Side-chain replacements in a minibinder against a DUF4145 protein

The target is a DUF4145 domain-containing protein from Arsenophonus apicola. Its binding site is a mostly helical surface bordered by loops, and the binder is a helical miniprotein of 63 residues.

Target sequence: MTLPTEDMPEDVKVNYLEAASIYKKSPRGAAVLLRLALQKLCKHLGGDGDNINDDLKKLADKDILSKTLVKVADTIRITGNNAIHPGIIDDRDVDDIAIKLFDFLNIIVRQAITEPKEIKSLYDSK

Starting binder sequence: MKKIKDKEDKKYLKSFLKDLLKFYENGDINLPTFIEAQKDIAKTIFNVDDKEIEKIFKEVLKE

Structure prediction before any mutation:
């Protein structure tokens, strides 16, 4: 399981680490906590905090995130109304979604926070 | 709307709430996380309102 990247906001990191701590006991619980982390991260980046899919699209429209990343979130069921479906989804499917959510959060932080900071640092080191 | 509210969905919701309570009691998650997760699962996955989740949670505490 991937450690949270250093630039992850603290409230997002709390939910990330909580998800990591319960993941083996409840992959479904971990996925829910990671979904909360993603909502908070989107809000940090300028989203509304109401709908993850809408927030990701807004962030991509602002060039904060790539359009490809938004499509990935939908395709792998990280977002949408049925991201977790306890009555229908096999526990192994939820496990895969949770693992991908851990990676997805780190990718967003790198793309939206870490990389811009690194670029700014290069510019400032004149 | 139609993919909910049968007996199996309620059983899964109660099971999940029991797990969240245990995680909170064990210190694995904090109180804000416990409240937020409860609301998120109720609203976005089971499509139940705050009154319904409160009622179901009280049933969990009784058990």
């Amino acid at each position: 399981m991937t450690l949270p990247t250093e630039d992850m906001p603290e409230d997002v990191k709390v939910n990330y680490l909580e998800a990591a701590s319960i993941y083996k006991k409840s992959p479904r619980g971990a996925a829910v906590l990671l979904r909360l982390a993603l909502q908070k991260l989107c809000k940090h980046l300028g989203g509304d905090g109401d709908n993850i899919n809408d927030d990701l699209k807004k962030l991509a429209d602002k060039d904060i995130l790539s359009k490809t990343l938004v499509k990935v979130a939908d395709t792998i069921r990280i977002t949408g109304n049925n991201a977790i479906h306890p009555g229908i989804i096999d526990d192994r499917d939820v496990d895969d979604i949770a693992i991908k959510l851990f990676d997805f959060l780190n990718i967003i932080v790198r793309q939206a926070i870490t990389e811009p900071k690194e670029i700014k640092s290069l510019y400032d080191s004149k | 709307m139609k993919k909910i509210k049968d007996k199996e969905d309620k059983k899964y919701l109660k099971s999940f709430l029991k797990d969240l309570l245990k995680f909170y009691e064990n210190g694995d998650i904090n109180l804000p996380t416990f409240i937020e997760a409860q609301k998120d699962i109720a609203k976005t996955i089971f499509n139940v309102d705050d009154k319904e989740i409160e009622k179901i949670f009280k049933e969990v505490l009784k058990e």

The target's helices present nonpolar I22, V32, L33 and L36 among charged E18, K25, R28, R35 and K40, while a loop contributes H85 to I88. All structures and binding effects here come from computation and would have to be checked by experiment. Each variant is made from, and compared with, the best design so far, called the parent sequence.

Variant 1. Y12E replaces a tyrosine in binder helix 1 that rests against target P86. The variant is expected to be a stronger binder and becomes the parent sequence. The glutamate forms a salt bridge with target R28, which suggests that pairing with this positive charge is worth more than the ring's contact with proline.

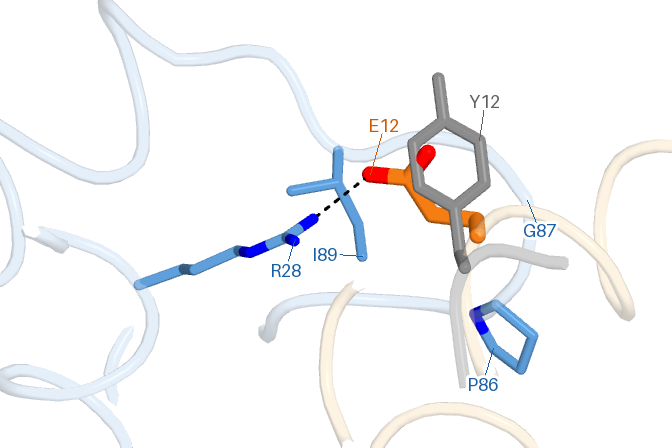
Y12E near target R28, P86, G87 and I89, with the old side chain in gray, the new one in orange and target residues in blue. In every panel, a dashed line is a polar contact in that particular model; the description keeps to bonds found in a majority of the models.

Variant 2. In binder helix 2, D40V removes an aspartate that touches target V32 and L36 and forms a salt bridge with target R35. The result is a predicted gain, and the replacement is kept. Valine gives up the bridge but retains both nonpolar neighbors, which probably suit its hydrocarbon side chain better than a carboxylate that must shed water to lie there.

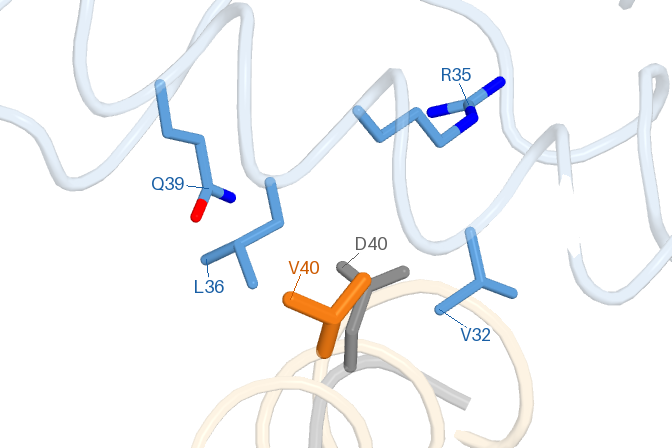
D40V beside target V32, R35, L36 and Q39.

Variant 3. V40Q exchanges that valine, seated against target V32 and L36, for a longer, polar glutamine. A weaker binder is expected, so valine stays. Glutamine touches only L36, consistent with a preference for a compact nonpolar group that meets both target residues.

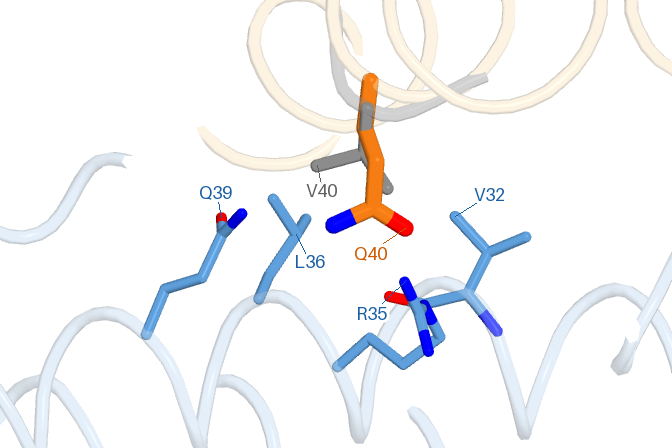
V40Q beside target V32, R35, L36 and Q39.

Variant 4. F23T shrinks a phenylalanine in binder helix 1 that lies across target I22, K25 and S26. The predicted loss is large, and the parent sequence stands. The variant cannot be placed reliably on the target, so its contacts are unknown. Threonine is presumably too small to cover the surface beneath the ring.

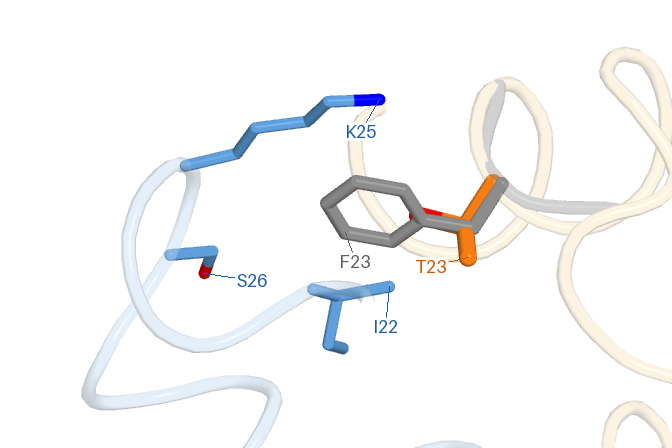
F23T with target I22, K25 and S26, the variant superimposed on the parent's pose.

Variant 5. I29E puts an acid in the loop between binder helices 1 and 2, where isoleucine touches target E18. This variant is expected to be a much weaker binder and is dropped. No dependable binding arrangement emerges, but repulsion between the two glutamates, along with the loss of nonpolar packing, is a plausible cause.

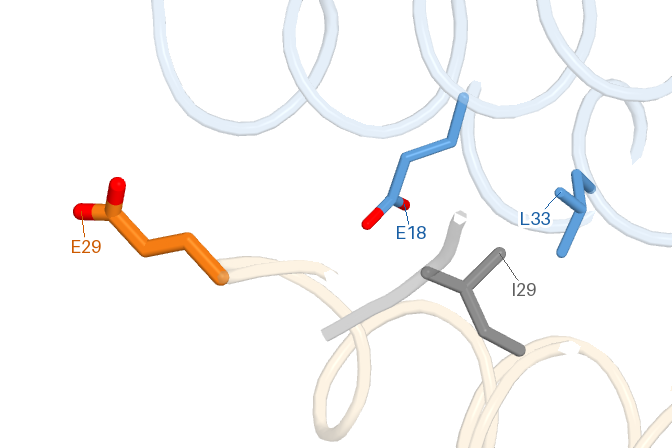
I29E with target E18 and L33, the variant superimposed on the parent's pose.

Variant 6. I45V trims a carbon from a residue in binder helix 2 that contacts target I84 and P86. There is a predicted loss, and isoleucine is retained. Valine touches target I84 and H85 but no longer P86, so the extra reach of isoleucine may help it fit this loop.

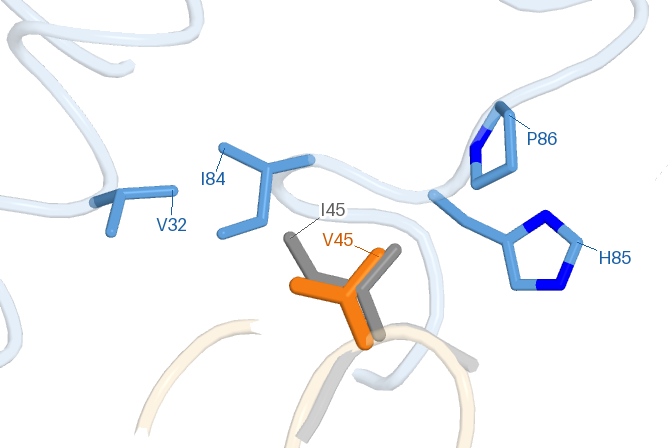
I45V near target V32, I84, H85 and P86.

Variant 7. A37I enlarges an alanine in binder helix 2 that only grazes target V32, L33 and L36. A large predicted loss leaves the parent sequence unchanged. The modelled complex is too uncertain to assign contacts. Although the surroundings are nonpolar, there is probably no room for a branched side chain between the helices.

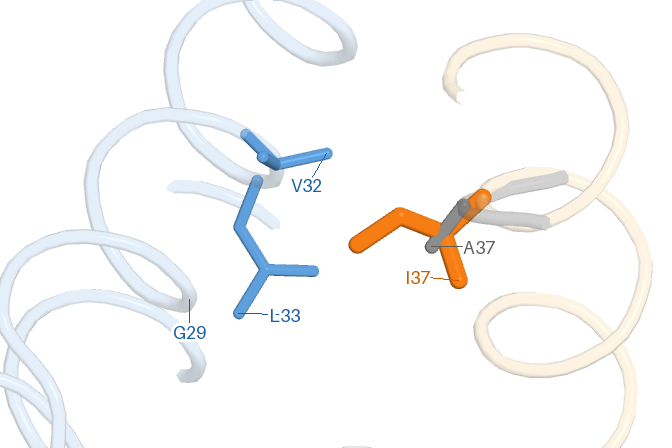
A37I facing target G29, V32 and L33.

Variant 8. In binder helix 1, F16Q replaces a ring lying against target R28 and V32. Predicted binding is about the same, and the replacement is not adopted. Glutamine keeps only the R28 contact. Elsewhere, binder S15 and D19 lose their polar links to target R28, and binder F23 loses contact with target K25. The contacts do not explain why these losses are tolerated.

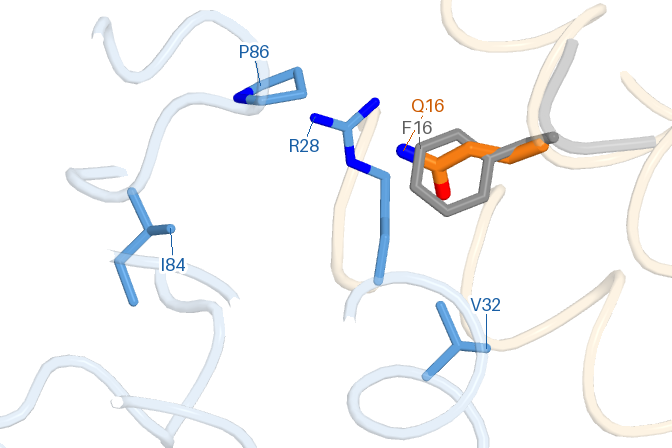
F16Q near target R28, V32, I84 and P86.

Variant 9. E12D shortens the binder glutamate that pairs with target R28 and touches target P86. No clear change in binding is predicted, so glutamate remains. Aspartate preserves the salt bridge, suggesting that charge matters more than length here. Binder S15 and D19 lose their links to target R28, while binder F16 gains a contact with target G29.

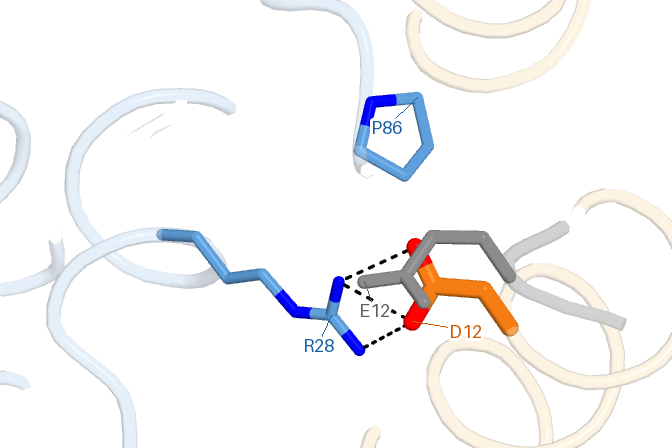
E12D with target R28 and P86.

Variant 10. F16Y adds a hydroxyl to the binder ring that contacts target R28 and V32. This brings a predicted gain and is carried forward. Tyrosine touches the same residues, so the contacts offer no clear explanation. Its hydroxyl may suit a partly polar environment, which would also fit the tolerance of glutamine.

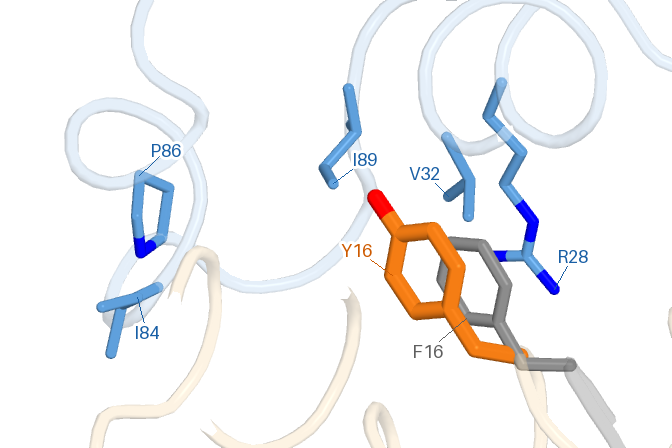
F16Y near target R28, V32, I84, P86 and I89.

Variant 11. D19E and I41F are made together. In the parent sequence, D19 of helix 1 forms a salt bridge with target R28, and I41 of helix 2 touches target V32. A much weaker binder is expected, and neither replacement is kept. Binder E19 retains the bridge and adds packing and a hydrogen bond with target S26, while binder F41 still meets V32. Crowding by the larger side chains is possible, but the contacts do not explain the loss, and neither replacement can be blamed alone.

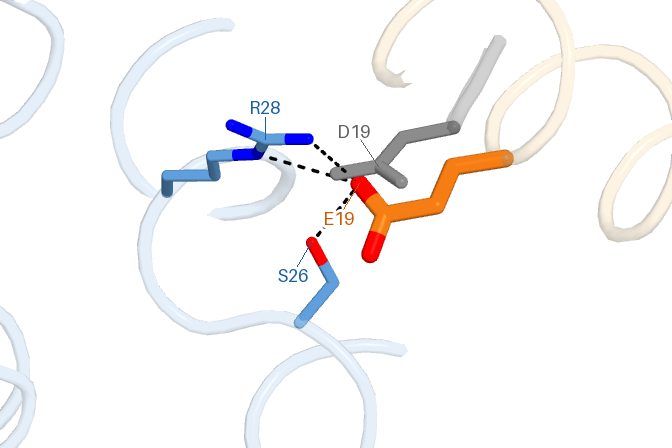
D19E beside target S26 and R28.

Variant 12. F46L replaces a phenylalanine in binder helix 2 that has only marginal contact with target I84. The outcome is a large predicted loss, so phenylalanine stays. Leucine makes no persistent contact with the target. So little direct contact is lost that the ring may instead matter for supporting the binder's own fold.

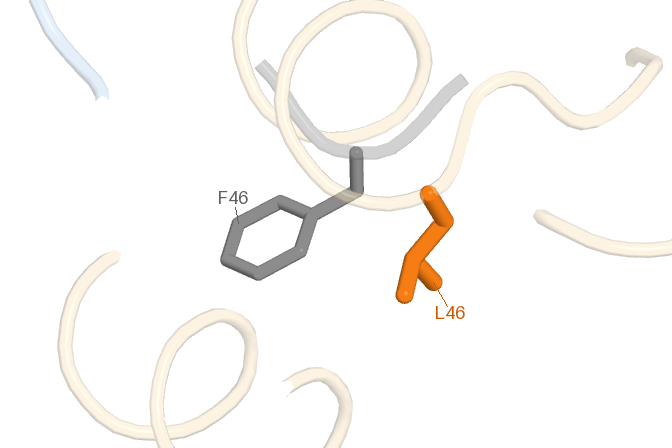
F46L, with the parent binder superimposed on the variant's pose and no target residue near enough to draw.

Variant 13. K5E and D28L alter two binder loop positions. K5 has no lasting target contact, whereas D28 touches target I22 and forms a salt bridge with target K25. The variant is expected to be a stronger binder, and both replacements enter the parent sequence. E5 remains out of contact, and L28 lies against I22 and K25. Elsewhere, binder D9 gains packing against target H85, and binder E12 against target G87 and I88. Leucine plausibly suits the isoleucine and the hydrocarbon stem of the lysine, though its effect cannot be separated from that of K5E.

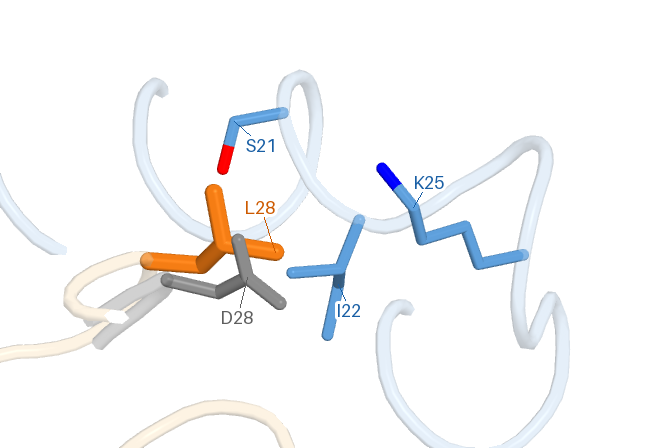
D28L beside target S21, I22 and K25.

Variant 14. N30T changes a binder loop residue that makes a backbone hydrogen bond to target E18. Expected binding is essentially unaltered, and asparagine is retained. Threonine makes the same bond, probably because a main-chain interaction depends little on the side chain.

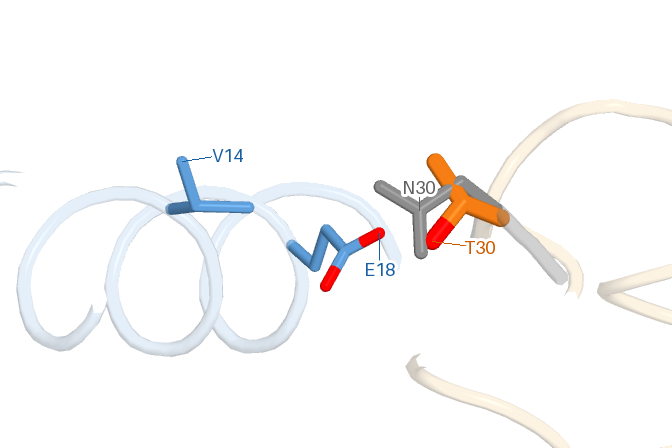
N30T near target V14 and E18.

Variant 15. E12F puts a ring back at binder position 12, where glutamate pairs with target R28 and contacts target G87 and I88. The predicted loss is large, and the variant is set aside. Phenylalanine touches only target P86. Hydrogen bonds from binder D9 to target H85 and from the binder S15 backbone to target R28 disappear, as does the contact of binder Y16 with target G87. Together with the tyrosine and aspartate results, this suggests that an acid here helps to position helix 1.

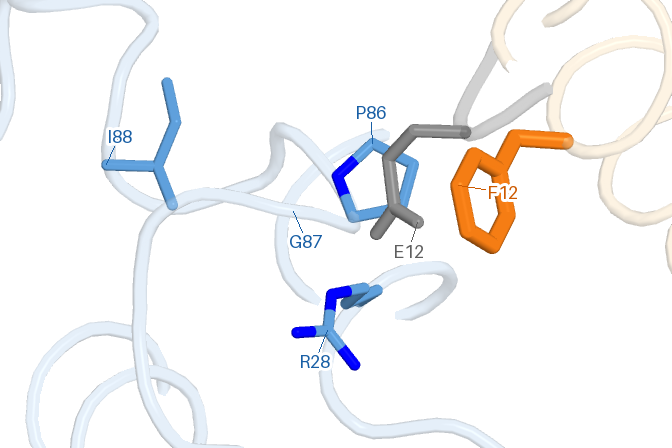
E12F with target R28, P86, G87 and I88.

Variant 16. K51E reverses a charge in binder helix 3, at a position with no sustained target contact. Predicted binding stays roughly level, and the parent sequence is kept. Glutamate does not engage the target either, which likely explains the indifference, although binder I45 picks up a contact with target P86.

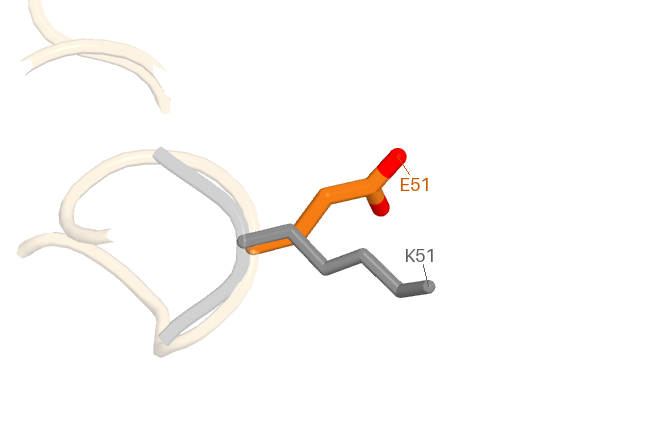
K51E, with no target residue near enough to draw.

Variant 17. K43R replaces a lysine in binder helix 2 that just brushes target D50. Neither a clear gain nor a clear loss is predicted, and lysine remains. Arginine forms no stable contact with the target, suggesting that this position is peripheral to the interface.

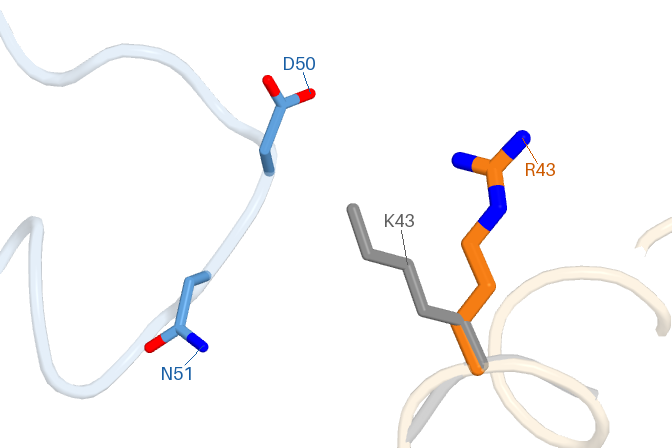
K43R near target D50 and N51.

The best design overall is variant 13, which carries K5E, Y12E, F16Y, D28L and D40V. It is expected to be a much stronger binder than the starting design, and its interface is modelled with confidence.

Final binder sequence: MKKIEDKEDKKELKSYLKDLLKFYENGLINLPTFIEAQKVIAKTIFNVDDKEIEKIFKEVLKE

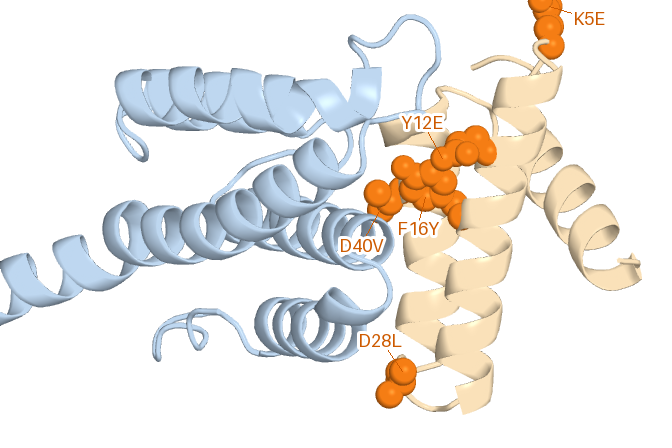
The whole final complex, with the target in pale blue, the binder in pale orange and side chains that differ from the start as orange spheres.

Against this target, the predictions favor an acid at binder position 12 to pair with target R28, which binder S15 and D19 also engage, and tyrosine at position 16 against target R28 and V32. They favor nonpolar side chains on the neighboring surfaces: a compact valine at binder position 40 against target V32 and L36, and phenylalanine at 23 over target I22 and K25. Leucine at 28 shares that patch, although it is tested only alongside K5E. Near the target's P86 loop, binder I45 and F46 are preferred to smaller residues. The modelled interface also includes hydrogen bonds from binder T33 to target N15 and E18 and from the binder N30 backbone to E18, plus a salt bridge from binder E36 to target K40.

The predictions disfavor an aromatic ring at binder position 12, a small polar residue at 23, an acid at 29 beside target E18, added bulk at 37, aspartate or glutamine at 40, and the combination of D19E with I41F. The replacements tried at 30, 43 and 51 make little predicted difference.